# Fitting a minibinder to a helical site on a phage protein

How can a small protein cover oily side chains without stranding the charged ones among them? The target, a phage protein from Bacillus thuringiensis, poses this problem at a mostly helical site where aromatic and aliphatic residues mingle with acids and amides. Burying nonpolar surface is generally favorable, but a polar group stripped of water needs a new partner.

The target sequence: MQNTKEFTKFELTAEAGTQSYKGILKFQDLKSAMEYAYNRAWNLYGEAASNGQFPTIFDYYEKGMTYEEAIDAFTKSMRENVKYTAVPCE

The starting binder, a 72-residue miniprotein: QKLSKSDVERIKKFFEEYSGPKSNIASLIDDIVEEEGEENLDISSLAYSLGKRTGRLAPVFYGIFAAVLKRQ

The predicted pose of the binder on its target:
């Protein structure tokens, strides 16, 4: 049985459009820290899109896309327009 | 962040209105609510559960939920 309950500080950054986040939080490992940073970046994308910086899912529907087309376009735009990092620190 | 009953209804209405005939996302949300309990769901856990059931990445659903819930 491995002991994985030790937490390490990570400096996190996340960015989408003009929206950004920077913070220091503790996680069990790099994977957990990166997942958090990733989720923060995708949340920032949602906010930026709602403020008109990127298309929302609704904008793709207004162009006449089907559900699958719209969800794929939204996913691609999110993936292409987010940045995130997690780096151990002390 | 905990989802209210109103939040879940708004998410379901999005998928009912927009997802087309091949999607059963609203039905899957009903299943998740019944199995996990409405009081135990938040935006992250719903996104995770939908990701598991559909084979799509959970963050995609998270982003869609954020857009739906922010729209007034």
């Amino acid at each position: 049985m491995q002991n994985t309950k030790e937490f390490t500080k990570f400096e996190l950054t996340a960015e989408a459009g003009t929206q950004s986040y920077k913070g220091i939080l503790k996680f069990q490992d790099l994977k957990s820290a990166m997942e958090y940073a990733y989720n923060r970046a995708w949340n920032l994308y949602g906010e930026a899109a709602s403020n008109g910086q990127f298309p929302t899912i609704f904008d793709y529907y207004e162009k006449g896309m089907t559900y699958e087309e719209a969800i794929d376009a939204f996913t691609k735009s999110m993936r292409e327009n987010v940045k995130y990092t997690a780096v151990p620190c002390e | 962040q905990k989802l209210s009953k109103s939040d879940v209804e708004r998410i379901k209405k999005f998928f009912e209105e927009y997802s087309g005939p091949k999607s059963n996302i609203a039905s899957l949300i009903d299943d998740i609510v019944e199995e996990e309990g409405e009081e135990n769901l938040d935006i992250s856990s719903l996104a995770y559960s939908l990701g598991k059931r559909t084979g799509r990445l959970a963050p995609v659903f998270y982003g869609i939920f954020a857009a739906v819930l922010k729209r007034q």

All structures and binding outcomes here come from computation, not experiment. Each design alters the reference, meaning the best binder so far, and its changes carry forward only if it becomes the new reference.

## The fourth helix and its flanking loops

The first design, R56M/L57I/I64L, changes two binder loop residues and one in the fourth helix. Their original contacts are unknown, because the starting binder cannot be placed reliably on the target. In the model, this variant behaves as a compromised binder. It too lacks a dependable position, so no contact explains the decline.

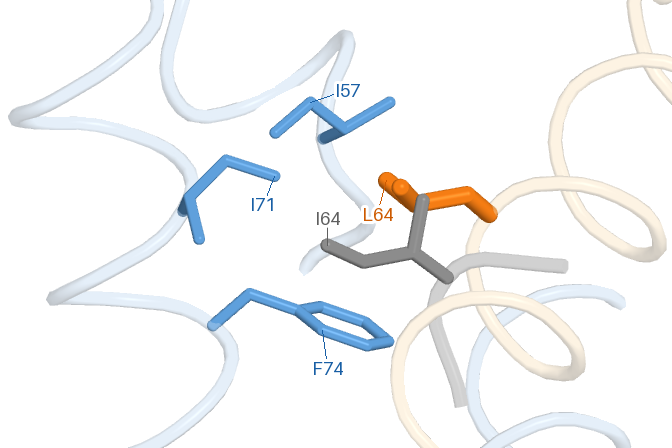
Binder change I64L near target I57, I71 and F74, with the old side chain gray, the new one orange and target residues blue. Here and below, any dashes link polar atoms that lie close in one sampled model; the text counts only contacts that most of the models share.

S19Y/I64Y/K70M puts tyrosines in the first and fourth helices and removes a charge from the fourth, again at positions with no established contacts. If the binder takes on these changes, its engagement will likely be impaired. The placement stays uncertain, so added nonpolar bulk does not settle it here.

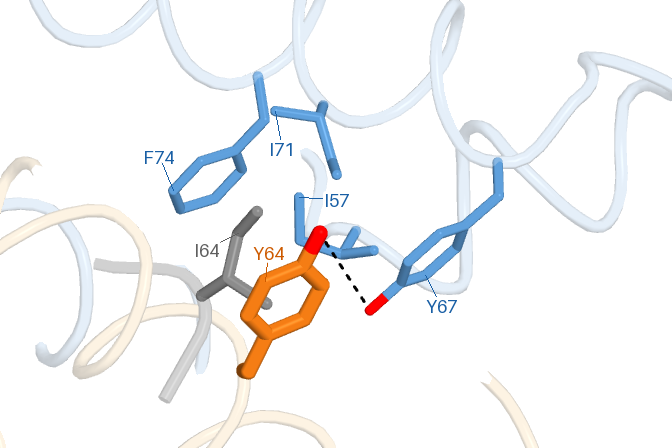
Binder change I64Y near target I57, Y67, I71 and F74.

R71L replaces an arginine in the binder's tail, whose partners are likewise unknown. The change leaves predicted affinity about where it was. With neither version reliably docked, this says little about the position, and the arginine stays.

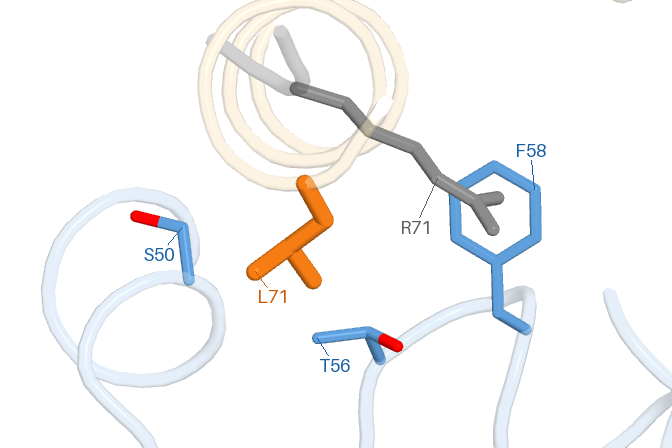
Binder change R71L near target S50, T56 and F58.

F15D/R56Q/P59T brings polar replacements to the first helix, the loop before the fourth helix and that helix's beginning, all still without known contacts. I'd call it a predicted loser for binding. No clear complex emerges to show why.

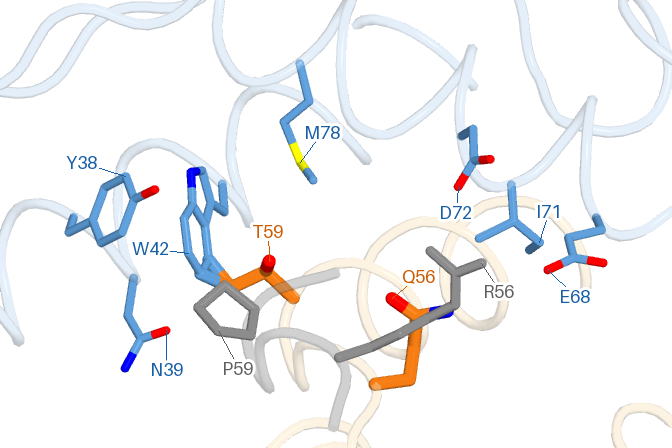
Binder changes P59T and R56Q near target W42, E68, I71 and D72.

S19A/S27K/L57K alters the first helix, the second helix and the loop before the fourth, where the old residues have no assignable partners. Versus the reference, it is predicted to bind better, and it becomes the new reference. A defined complex now appears, with binder A19 against target Y67 and binder K57 against target W42, while binder K27 makes no lasting contact. Alanine favors helices, and lysine can lay its long chain along an aromatic ring, but the credit belongs to the three changes together.

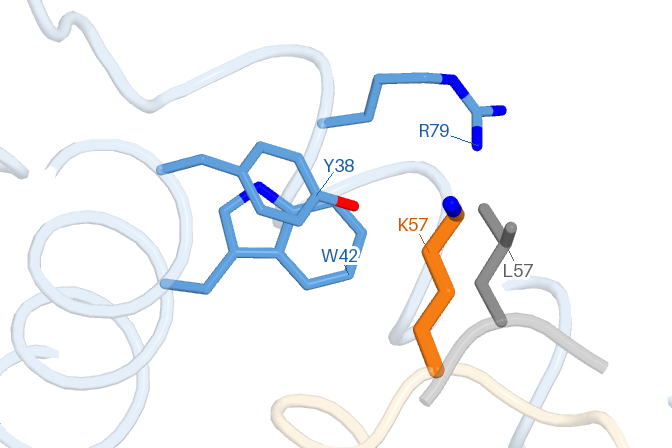
Binder change L57K near target Y38, W42 and R79.

## The first helix and the target's aromatic rings

Y18H changes a first-helix tyrosine that rests against target F58 and Y61. The variant behaves as a weaker binder in the prediction, and the complex becomes uncertain again. Histidine is smaller and more polar, so it probably covers those rings less well.

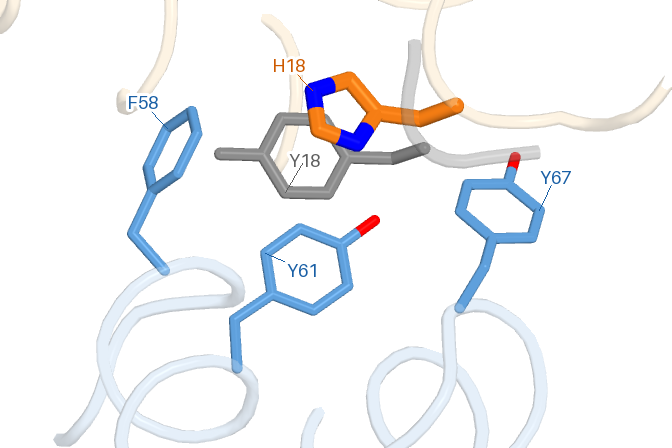
Binder change Y18H near target F58, Y61 and Y67.

One helical turn away, F14V replaces a phenylalanine touching target I57, F58 and Y61. With this change, engagement will likely be impaired. The valine retains only target F58, and a new contact between binder I64 and target F74 does not compensate. A short, branched side chain apparently cannot span the patch that the ring covers.

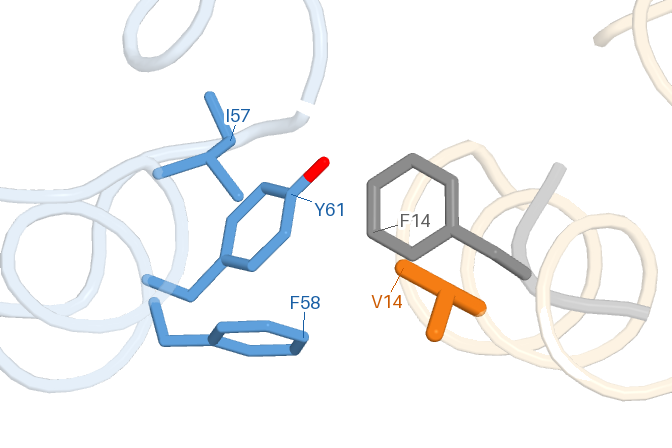
Binder change F14V near target I57, F58 and Y61.

P59R/Y62E puts charges in the fourth helix, where the proline meets target W42 and the tyrosine meets target N43. The pair sharply decreases predicted affinity and leaves no trustworthy binding geometry. Losing two rings may cost close packing, and the glutamate could be repelled by target E47, though the effects cannot be separated.

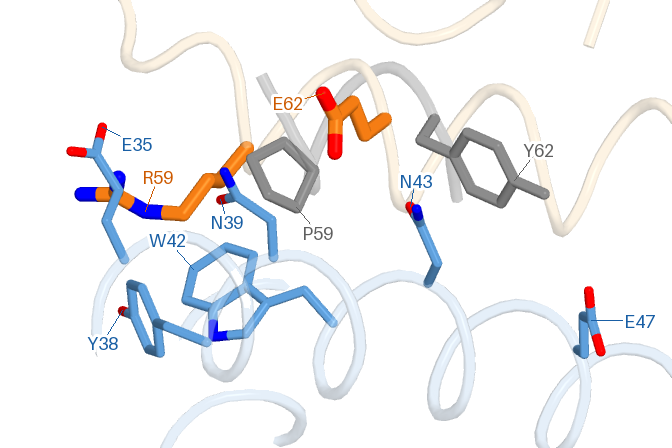
Binder changes P59R and Y62E near target W42, N43 and E47.

F15M/K57F/R71F affects three contacts: binder F15 with target Y67, binder K57 with target W42, and binder R71 with target F58, plus that arginine's salt bridge to target E62. I'd call it a heavy loser in the model. The binder no longer docks convincingly. Giving up a ring on the first helix and two positive charges may all contribute.

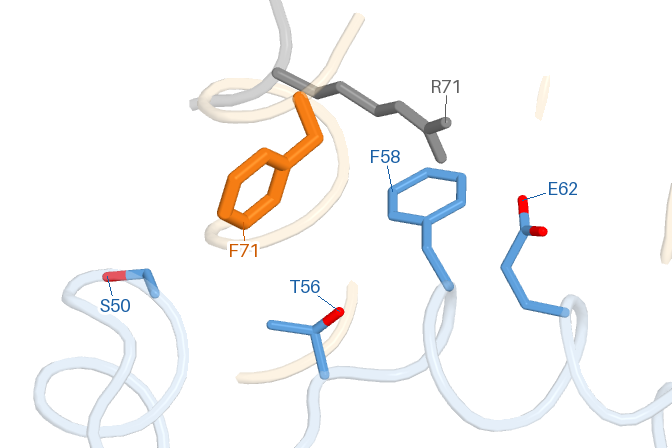
Binder change R71F near target S50, T56, F58 and E62.

## Loops and polar contacts

N24G changes a residue in the loop between the binder's first two helices that has no persistent contact with the target. It is predicted to bind better than the reference, and it is carried forward. The glycine makes no contact either, but binder V60 now reaches target I71. Glycine permits backbone angles that other residues resist, so it may ease the turn and help the helices seat.

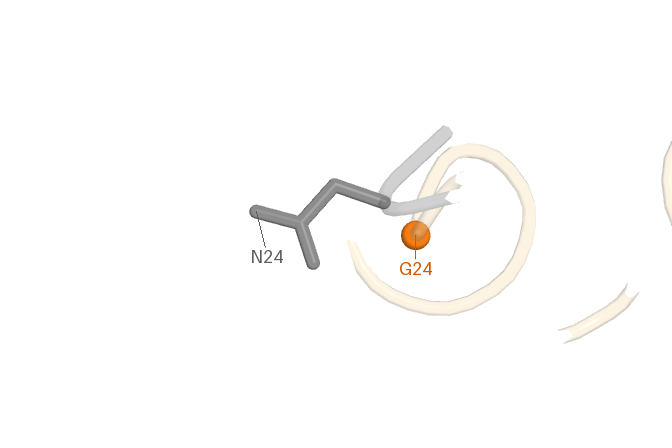
Binder change N24G, with no target residue close enough to be drawn.

R56K/I64K alters a loop arginine that forms salt bridges with target E68 and D72 and leans on target I71, along with a fourth-helix isoleucine nestled among target I57, I71 and F74. The variant behaves as a severely compromised binder in the model, with no settled position. Burying a lysine among nonpolar residues is a plausible cause. Lysine also lacks arginine's broad, forked head, which suits neighboring acids.

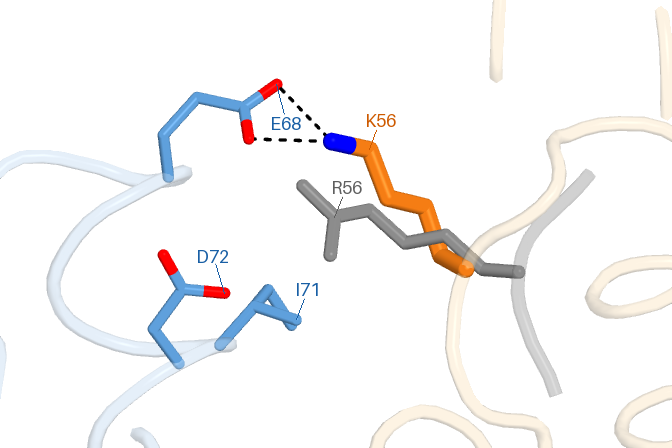
Binder change R56K near target E68, I71 and D72.

Y18L/Y62L/K70N replaces three binder residues. Y18 lies against target F58 and Y61, Y62 touches target N43 and hydrogen-bonds to target E47, and K70 touches target S50 and hydrogen-bonds to target N51. If the binder takes on all three, engagement will likely be greatly impaired. The model cannot place this variant securely. Leucine offers neither a flat ring nor a hydroxyl, and asparagine lacks lysine's reach, so several losses may add up.

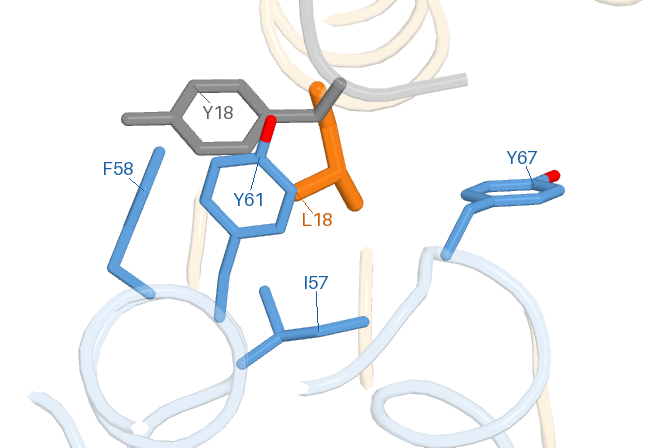
Binder change Y18L near target I57, F58, Y61 and Y67.

Y48E/A66L changes a third-helix tyrosine with no regular target partner and a fourth-helix alanine that only grazes target S50. The pair greatly increases predicted affinity and becomes the reference. Binder L66 lies against target G46 and E47, while binder E48 makes no stable contact. Glycine's lack of a side chain leaves room on a helix surface, which the leucine plausibly fills. An indirect contribution from the glutamate remains possible.

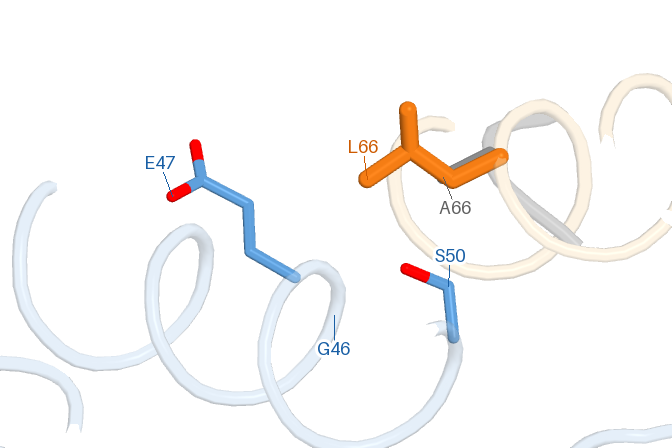
Binder change A66L near target G46, E47 and S50.

K57E/Y62M replaces the loop lysine, now touching target Y38 and W42 and hydrogen-bonding to Y38, and the tyrosine that meets target N43 and bonds to target E47. I'd call it a predicted loser by a wide margin. Binder E57 keeps the hydrogen bond and the W42 contact but no longer lies along Y38. Binder M62 merely brushes N43 and loses the bond to E47. Those losses may explain the drop, as may placing a negative charge beside an electron-rich tryptophan ring.

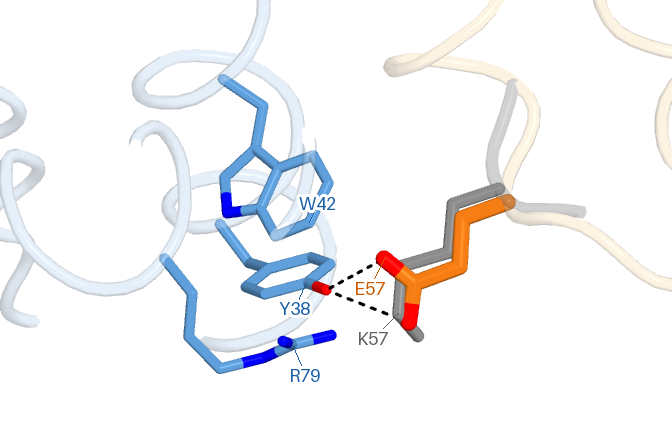
Binder change K57E near target Y38, W42 and R79.

## Along the fourth helix and its neighbors

V68A/R71F changes a residue late in the fourth helix and one in the tail, both touching target F58. It is predicted to bind about as well as the reference, which is retained. The alanine nearly loses F58, while the phenylalanine meets both F58 and target S50, so a loss and a gain may cancel. This also suggests that R71F was not the main trouble in F15M/K57F/R71F, although the reference has since changed.

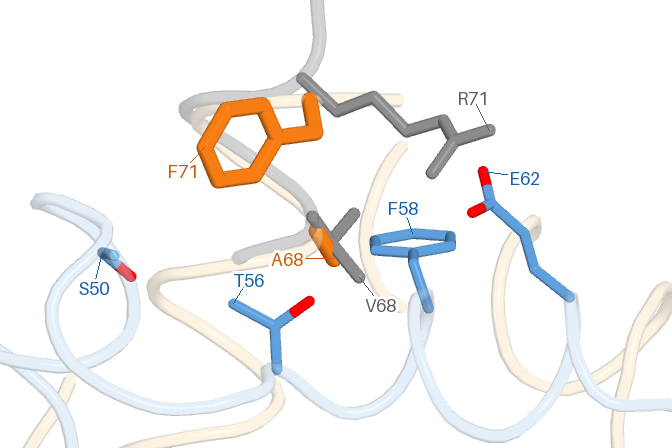
Binder changes R71F and V68A near target S50, T56, F58 and E62.

R56W/V60F puts large aromatic residues in place of the arginine paired with target E68 and D72 and a fourth-helix valine set among target W42, I71 and T75. The variant behaves as a much poorer binder in the model, and its orientation becomes unreliable. Tryptophan cannot form the salt bridges, and phenylalanine may overfill the valine's space.

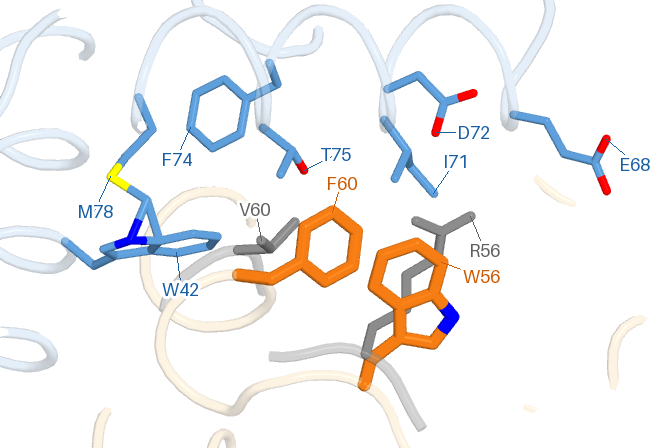
Binder changes V60F and R56W near target W42, E68, I71, D72 and T75.

P59M/F61L replaces the proline against target W42 and a fourth-helix phenylalanine that only skims target Y67 and I71. With these changes, engagement will likely be badly impaired. The methionine reaches target Y38 and N39 as well as W42, but the leucine has no consistent contact, and binder V60 loses target I71. A wider reach evidently does not ensure a better fit. The proline may help start the helix, and the phenylalanine may brace it from within the binder.

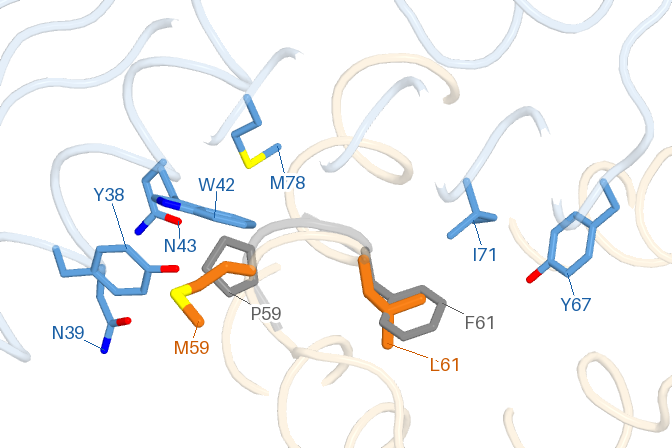
Binder changes P59M and F61L near target Y38, N39, W42, Y67 and I71.

A19Q/F61R changes the first-helix alanine against target Y67 and the same lightly engaged phenylalanine. Together they steeply decrease predicted affinity. The glutamine still meets Y67, the arginine just grazes it, and binder F14 gains a contact with it. However, binder I25 loses Y67, and binder R56 loses both target I71 and its salt bridge to target D72. Such scattered effects suggest that the binder shifts, perhaps because the longer polar side chains disturb its packing.

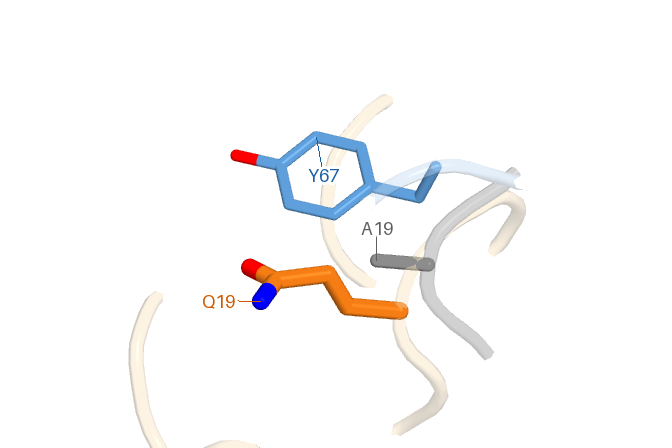
Binder change A19Q near target Y67.

F15S/V60I/Y62F alters the binder's phenylalanine on target Y67, its valine among target W42, I71 and T75, and its tyrosine at target N43 and E47. I'd call it a major loser for predicted binding. The serine lets go of Y67, the isoleucine loses I71, and the new phenylalanine keeps N43 but has no hydroxyl for E47. Elsewhere, binder L66 gains target S50, but binder R56 loses its bridge to target D72 and binder K70 its hydrogen bond to the S50 backbone. Several individually modest losses probably combine.

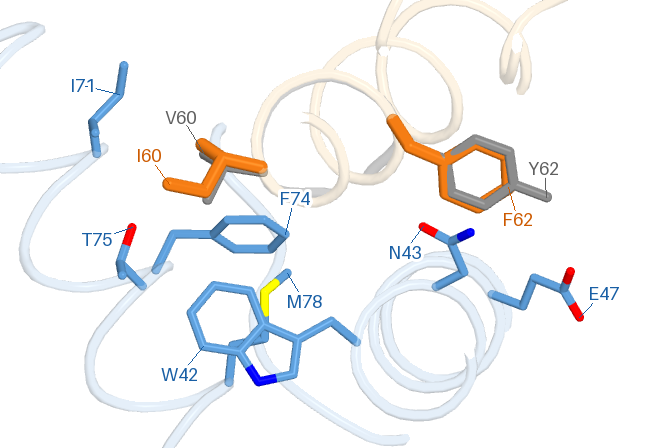
Binder changes V60I and Y62F near target W42, N43, E47, I71 and T75.

## What this target wants

The best design carries S19A/N24G/S27K/Y48E/L57K/A66L. It is predicted to bind far better than the start, with a confidently modelled interface.

Its sequence: QKLSKSDVERIKKFFEEYAGPKSGIAKLIDDIVEEEGEENLDISSLAESLGKRTGRKAPVFYGIFLAVLKRQ

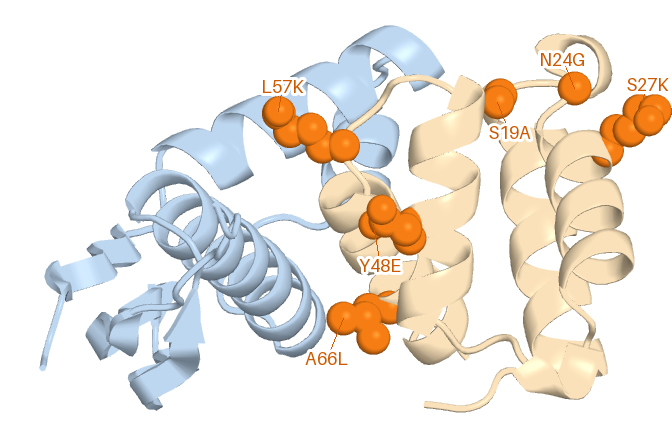
The final complex, with the target pale blue, the binder pale orange and side chains that differ from the start as orange spheres.

The predictions favor large aromatic residues at binder positions 14 and 18, covering target F58 and Y61. Binder F15, A19 and I25 gather around target Y67. Along the binder's fourth helix, nonpolar residues of fitting size are favored: P59 on target W42, V60 among target W42, I71 and T75, I64 among target I57, I71 and F74, L66 over target G46 and E47, and A67 and V68 by target F58.

The favored polar residues have specific partners. Binder R56 pairs with target E68 and D72, binder K57 lies along target Y38 and W42, binder Y62 bonds to target E47, and binder K70 bonds to target S50 and N51. Away from direct contact, glycine is favored at binder position 24, while position 71 appears tolerant.

The predictions argue against shrinking the first helix's aromatic residues, putting charge into nonpolar contacts, enlarging binder V60, stripping those polar partners, or treating binder F61 as spare. Only Y18H, F14V and N24G isolate an effect in a defined complex, so the other preferences are inferred from changes made together.